A leucine on a target loop, met by the starting nanobody's framework, CDR1 and CDR3 alike, marks this site on a DUF4304 domain-containing protein from Aeromicrobium wangtongii. Every structure and binding effect here, however believable, is computed rather than measured.

Target: MASSAQDAYEVLVEDFLSPALRDRDFKGSSGIYELPSASHWKRLSLQKSLYNDRDEIAFAANLLVVRRDLWDEMRARESMQHSVPRPGTLYNDPVEFMRLAPADDSDHWWQVSPRTDAASLAKDFMDLLDRFGIPWLDAKSA

Starting nanobody: QVQLVESGGGLVQVGGSLRLSCVVSGSKFFGFPMGWYRQAPGKRREMVADIPNRNKTVYAGSVKGRFTISRDNAKKTSYLQMNNVKPEDTGVYYCRLVTDDEYWGQGTQVTVSS

Modelled complex:
């Protein structure tokens, strides 16, 4: 049992989610990940809620896809400072967004406490990613 | 560009009600934390109500029981229902959207008169 929700979250992310994502060819760590592609940015980030405390952290997962050449044009046109697109912020066309969620839900958050079963939560997360997230990333980059 | 546009402000009598709206435009997705802040003349901007995620709302102590924050994701709109308003509720009300980049509306004036 972790001593805080933050400790439990770090265990969940580093010991369970990152390795499982790596098994599916994602690169990255600490809640920021990408699927390598020569033609597209395909990225996933975890977003922690505001007002977390020692007993509770809530988080969501955001996915994006955009062609690298179109991103470069958009970045130049709008004088953006970041060289890569960040799934935790909002963009307009041509960036495609998805909040990872069950099929009948458009907004989904996981809750983490010091007593959270990290393996069980990670299984739930990866099931959604396998069923909905990865297929979406593939479809939007085809 | 992502833009936040507040509306619904104005003059309201003490004890009355007012509903503020904040529409998010220029985005294909709406599901990030949203909130309402206010600033009275000569004071710092303060949190009034926040929705940090779909399962939680947070209120300033001074408005609990009187104000209600809500959102309609299909309309990309956040609402602040203000009931039983008091003179100290007078100020400019700002909508806030929190991503890795922070977005604010330009504000809407609420004036509570007796």
């Amino acid at each position: 049992m972790a001593s805080s929700a933050q400790d439990a979250y770090e265990v969940l992310v580093e010991d369970f989610l990152s390795p499982a994502l790596r098994d599916r060819d994602f690169k990255g760590s600490s809640g920021i990940y990408e699927l390598p592609s020569a033609s597209h940015w395909k990225r996933l980030s975890l977003q922690k809620s505001l007002y977390n405390d020692r007993d509770e952290i809530a988080f969501a997962a955001n996915l994006l896809v955009v062609r690298r050449d179109l991103w470069d044009e958009m970045r130049a046109r709008e004088s953006m400072q970041h060289s890569v697109p960040r799934p935790g912020t909002l963009y307009n066309d041509p960036v495609e967004f998805m909040r990872l969620a069950p099929a009948d839900d458009s907004d989904h958050w996981w809750q983490v406490s010091p007593r959270t079963d990290a393996a069980s939560l990670a299984k739930d997360f990866m099931d959604l990613l396998d069923r909905f997230g990865i297929p979406w990333l593939d479809a939007k980059s085809a | 560009q992502v833009q936040l546009v507040e509306s619904g402000g104005g003059l309201v009598q003490v004890g009355g009600s007012l509903r503020l709206s904040c529409v998010v435009s220029g985005s294909k997705f709406f599901g990030f934390p949203m909130g309402w802040y206010r600033q009275a003349p000569g004071k710092r901007r303060e949190m009034v109500a926040d929705i940090p995620n779909r399962n939680k709302t947070v209120y300033a102590g001074s408005v609990k029981g009187r104000f209600t924050i809500s959102r309609d994701n299909a309309k990309k709109t956040s609402y602040l229902q203000m009931n039983n308003v008091k003179p100290e509720d007078t100020g400019v009300y700002y909508c806030r959207l929190v991503t890795d980049d922070e977005y604010w509306g330009q504000g809407t004036q609420v004036t509570v008169s007796s």

Numbering runs sequentially along each chain, with no antibody scheme. That leucine is the target's L90. Mutations are always in the binder, and each round is built on and compared with the running best.

## Round 1

What follows from F to Y at position 30, N to R at 53 and V to Y at 98?

The variant is predicted to bind better and becomes the running best. In CDR1, Y30 gains packing and a backbone hydrogen bond at the target's F97. In CDR2, R53 keeps the asparagine's contacts with target S49 and W109 and adds a salt bridge to E56. In CDR3, Y98 rests on target L50, as valine did. The added polar contacts may help, though no mutation is tested alone.

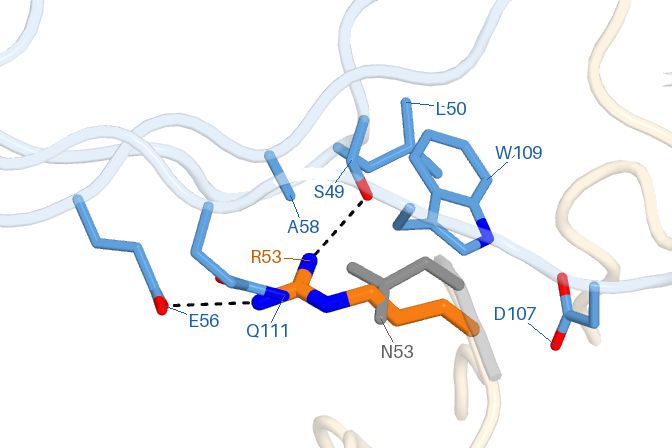
N to R at position 53 near target S49, E56 and W109, with the old side chain gray, the new orange and the target blue. The close-ups each come from a single predicted structure, whose polar contacts are dashed; a bond that most other predictions lack is treated as absent in the text.

## Round 2

How does the binder fare with D to S at position 50, R to K at 54 and D to E at 101?

It is predicted to bind far worse, and the mutations are dropped. Previously, D50 hydrogen-bonded to the target's Y51, R54 paired with its D105, and D101 with its R86. The variant has no reliable modelled placement, so the cause is unclear.

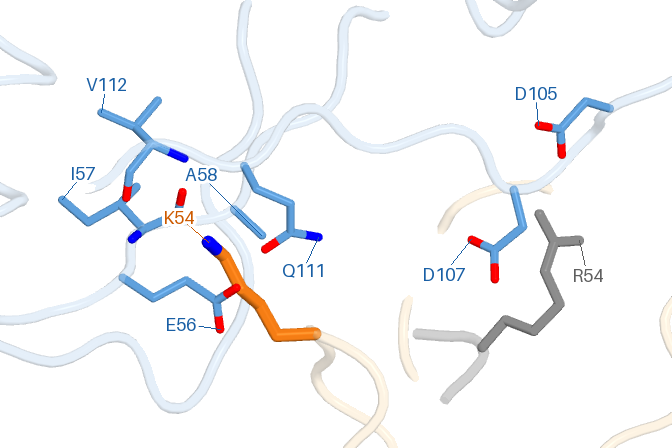
R to K at position 54, overlaid on the earlier pose, near target D105 and D107.

## Round 3

What about S to R at position 27, F to W at 29, G to L at 31 and R to A at 54?

These mutations are together predicted to be helpful and are carried forward. R27 trades a hydrogen bond to the target's Y91 backbone for a salt bridge with its D93. Where glycine only grazed the surface, L31 packs against target R99 and D107, plausibly filling spare room. W29 hardly makes contact. A54 gives up the salt bridge to target D105, which therefore seems dispensable here.

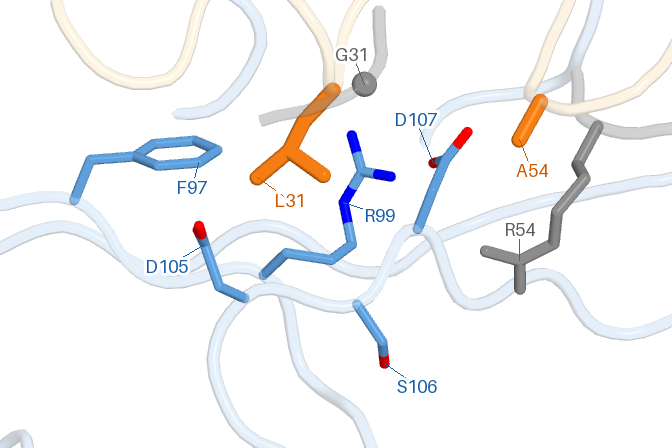
G to L at position 31 and R to A at 54, beside target R99, D105 and D107.

## Round 4

What happens with K to D at position 28, F to L at 32, D to E at 101 and Y to F at 103?

The set is computed to be strongly unfavorable and is discarded. No dependable pose emerges. In the running best, K28 lies on the target's F97, F32 sits among its Q47, G88, L90 and F97, and D101 and Y103 hold its 86–90 loop stretch. Leucine may fill the ring's space poorly, but any of these changes could be responsible.

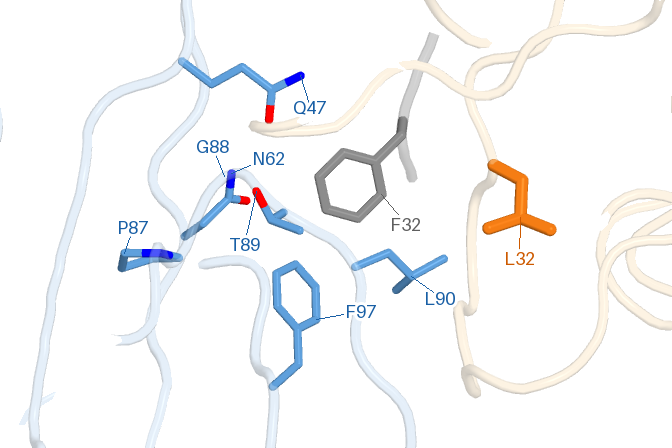
F to L at position 32, overlaid on the earlier pose, among target Q47, G88, L90 and F97.

## Round 5

Where do R to L at position 27, D to Y at 50 and Y to K at 98 lead?

To a variant predicted to bind much worse, so the running best stands. L27 cannot form the salt bridge to target D93. Y50 packs on the target's L50 and Y51 but loses the aspartate's hydrogen bond, while K98 puts a charged side chain against that leucine. The added packing apparently fails to repay the lost polar contacts.

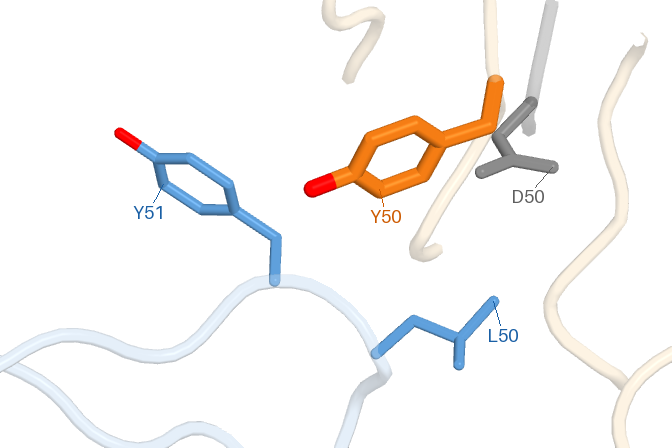
D to Y at position 50, beside target L50 and Y51.

## Round 6

What is the effect of R to S at position 27, K to S at 28 and Y to V at 98?

The combination is predicted to be harmful and is set aside. S27 loses the link to target D93, S28 still touches target F97 but without the hydrogen bond to its backbone, and V98 scarcely reaches target L50. All three side chains are smaller, which suggests that reach matters.

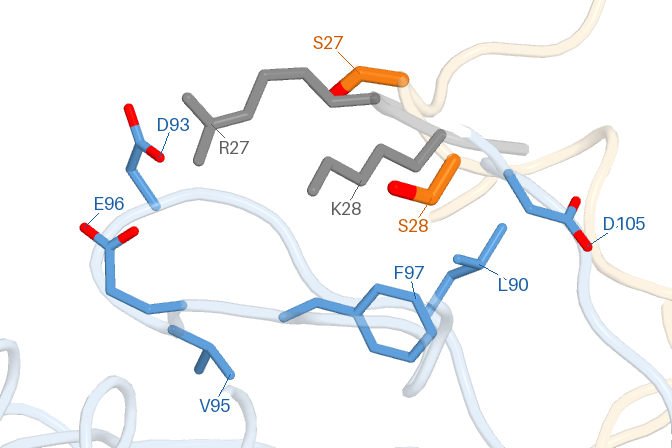
R to S at position 27 and K to S at 28, near target D93 and F97.

## Round 7

How do D to K at position 50, P to D at 52 and Y to H at 98 play out?

Binding is predicted to be far worse, and none is kept. D52 adds hydrogen bonds to the target's S49 and L50 backbone, but binder R53 loses its own bond to S49. K50 stops packing on target Y51, and H98 only brushes target L50. New charges beside this largely nonpolar patch may cost more than the hydrogen bonds return.

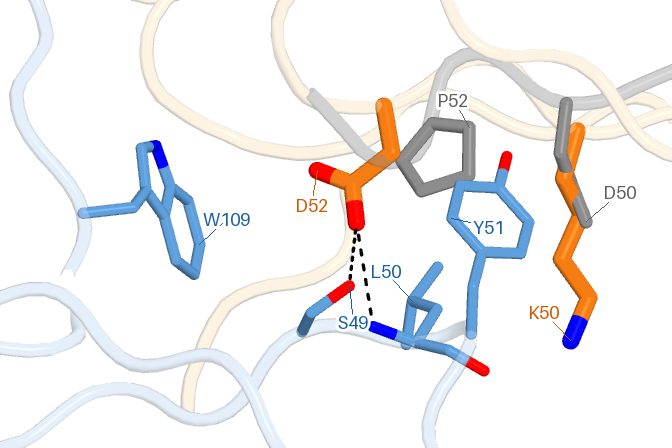
D to K at position 50 and P to D at 52, near target S49, L50 and Y51.

## Round 8

What comes of R to Y at position 27, L to G at 31 and D to S at 101?

The result is computed to be highly unfavorable, leaving the running best unchanged. Y27 leans on target L90 instead of pairing with D93. G31 gives up the packing on target R99 and D107, and S101 offers target R86 only a hydrogen bond in place of a salt bridge. Lost charge pairing and lost bulk probably both contribute.

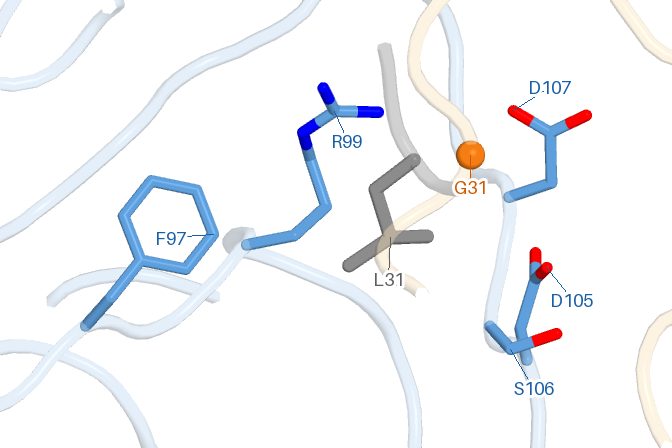
L to G at position 31, near target R99 and D107.

## Round 9

And with F to R at position 32, D to Y at 50 and Y to I at 103?

This variant is predicted to bind far worse and is not retained. Its position on the target is uncertain. Arginine would bring a charge between the target's L90 and F97, where a nonpolar ring sat. The old hydrogen bonds from D50 to target Y51 and from Y103 to the target's L90 backbone are also at stake.

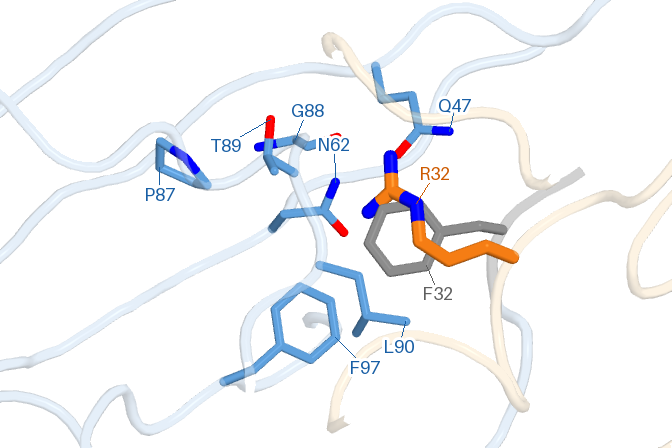
F to R at position 32, overlaid on the earlier pose, among target Q47, L90 and F97.

## Round 10

What results from P to L at position 52, K to G at 56 and E to D at 102?

The trio is computed to be favorable and gives the new running best. Proline packed on target Y51 alone, whereas L52 covers both L50 and Y51, a natural match for a nonpolar side chain. Positions 56 and 102 make no lasting contact before or after, though indirect effects are possible. Elsewhere, binder Y103 gains packing on target L90, while R53 loses its hydrogen bond to target S49.

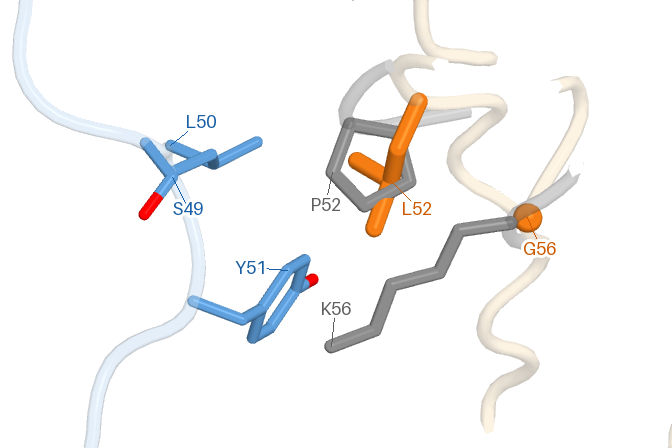
P to L at position 52 and K to G at 56, near target L50 and Y51.

## Round 11

How does the design respond to R to L at position 27, D to S at 101 and Y to W at 103?

It is predicted to bind worse, so the mutations are left behind. L27 forfeits the salt bridge to target D93. S101 holds on to target T89 but loses H82 and R86. W103 keeps the hydrogen bond to the target's L90 backbone, without the packing on that residue. The missing salt bridges are a likely cost.

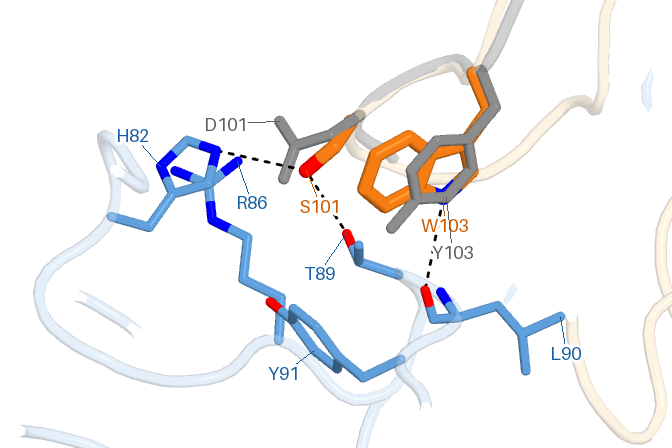
D to S at position 101 and Y to W at 103, near target H82, R86, T89 and L90.

## Round 12

What do K to T at position 28, Y to D at 30 and L to V at 31 bring?

They are predicted to be very harmful and are discarded. T28 stays on target F97 but lacks the salt bridge that K28 now makes with D105. The shorter V31 no longer reaches target D107. D30 makes no stable contact, and its charge may be unwelcome near these target aspartates.

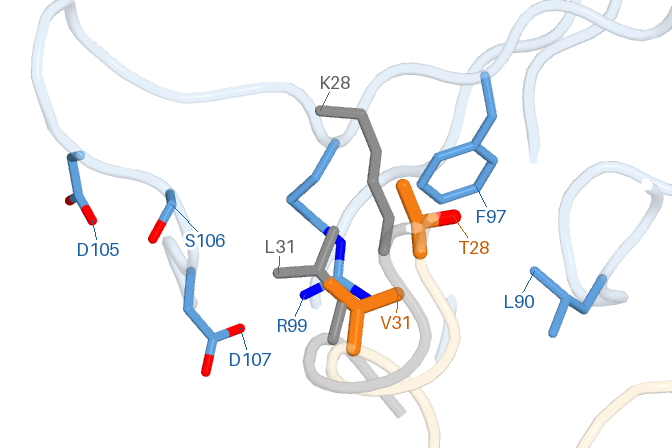
K to T at position 28 and L to V at 31, near target F97, D105 and D107.

## Round 13

What if the mutations are R to L at position 27, L to V at 31 and F to I at 32?

Predicted binding is far worse, and the running best remains. No trustworthy pose is found. The arginine that paired with target D93 is gone, and the smaller, beta-branched valine and isoleucine may fit around target F97 less well than L31 and F32 did.

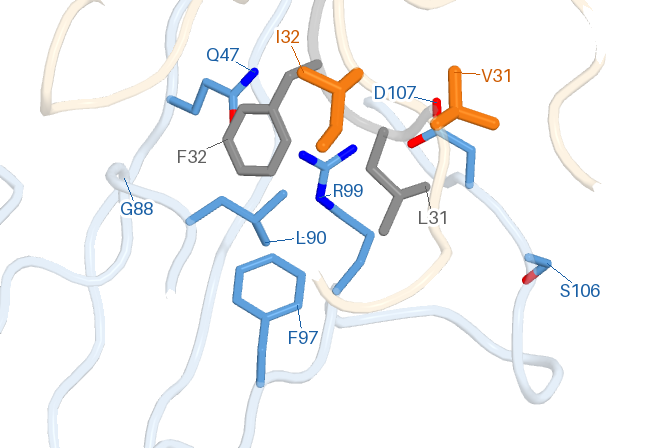
L to V at position 31 and F to I at 32, overlaid on the earlier pose, near target L90, F97 and R99.

## Round 14

How about L to V at position 31, T to Y at 99 and D to E at 101?

This set is computed to be strongly unfavorable and is dropped. It yields no credible placement. Binder T99 packed on target T89, where tyrosine may be too bulky. Glutamate keeps the charge of D101, but its extra length could upset the contacts with target H82, R86 and T89. V31 again shortens the side chain that reached target D107.

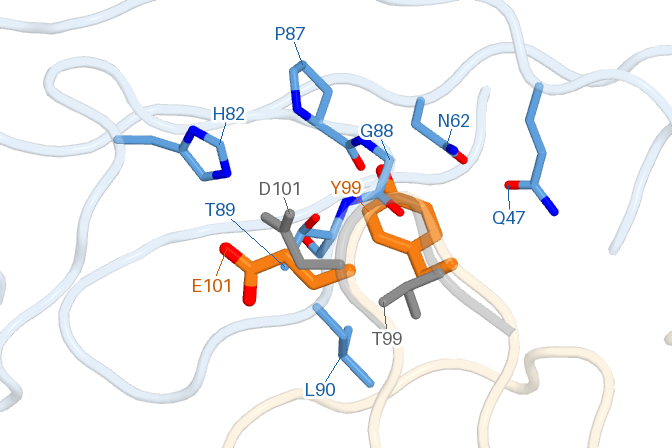
T to Y at position 99 and D to E at 101, overlaid on the earlier pose, near target H82 and T89.

## Round 15

What follows W to F at position 29, P to E at 33 and R to F at 53?

The variant is predicted to bind much worse and is set aside. Before, P33 rested on target L50, R53 lay on target W109, and W29 hardly touched. Now the nanobody docks differently: F53 lies near target Y33, and E33 pairs with target R43 and R86 while approaching the like-charged E34. These contacts say little about the original site.

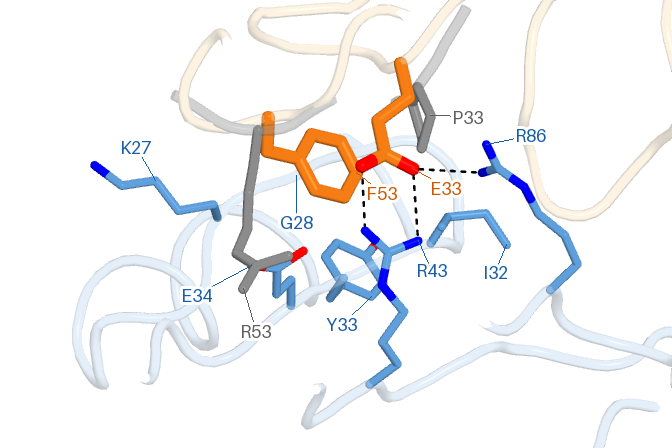
P to E at position 33 and R to F at 53, with the old binder laid onto the new pose, near target Y33, E34, R43 and R86.

## Round 16

What is the outcome of R to L at position 53, L to G at 97 and D to G at 100?

The mutations are predicted to be severely harmful and are not kept. The complex cannot be modelled with confidence. R53 had packed on target W109, and D100 had bonded backbone to backbone with target G88. Binder L97 made little contact, but two new glycines could loosen CDR3.

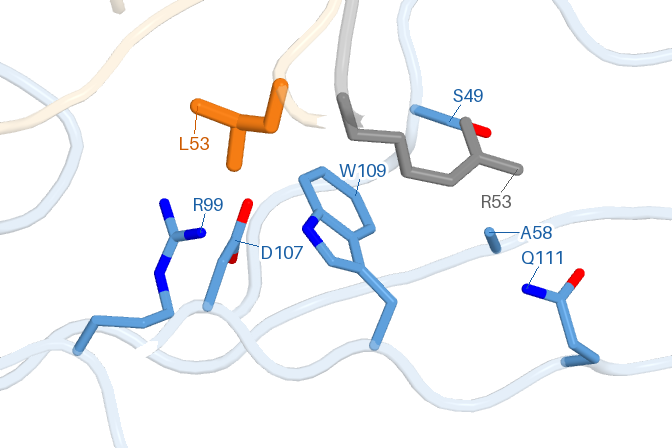
R to L at position 53, overlaid on the earlier pose, near target A58 and W109.

## What the predictions favor

The best design overall comes from round 10 and also carries the mutations of rounds 1 and 3. It has a confidently modelled interface and is predicted to bind far better than the start.

Final nanobody: QVQLVESGGGLVQVGGSLRLSCVVSGRKWYLFPMGWYRQAPGKRREMVADILRANGTVYAGSVKGRFTISRDNAKKTSYLQMNNVKPEDTGVYYCRLYTDDDYWGQGTQVTVSS

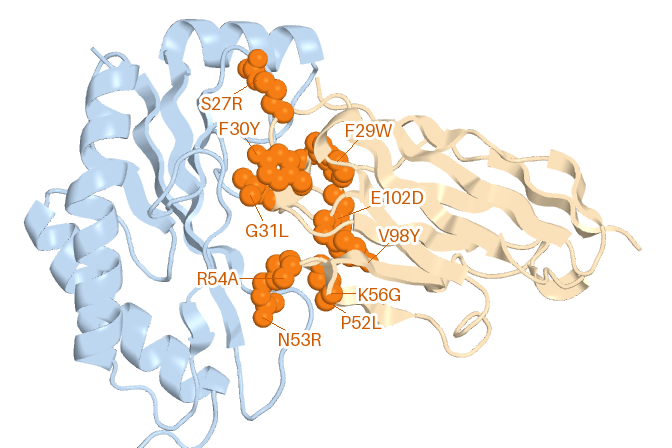
The final complex, with the target pale blue, the binder pale orange and side chains that differ from the start as orange spheres.

Because mutations always came in groups, each preference is an inference. In CDR1, the predictions favor an aromatic F32 against the target's L90 and F97, a full-length L31 across its R99 and D107, and the long, positive R27 and K28 facing its D93 and D105.

Around the target's L50 and Y51, they favor packing from binder L52 and Y98, with D50 supplying a hydrogen bond. Binder R53 suits target W109. Along the target's 86–90 stretch, they favor a compact T99, the backbone bond from D100, the short acid D101 paired with R86, and Y103 on L90.

The predictions argue against shrinking binder positions 31 or 32, removing the positive charge at 27, 28 or 53, and placing new charges against the target's L50. They also disfavor replacing the binder's D50 or D101, even when glutamate preserves the charge at 101.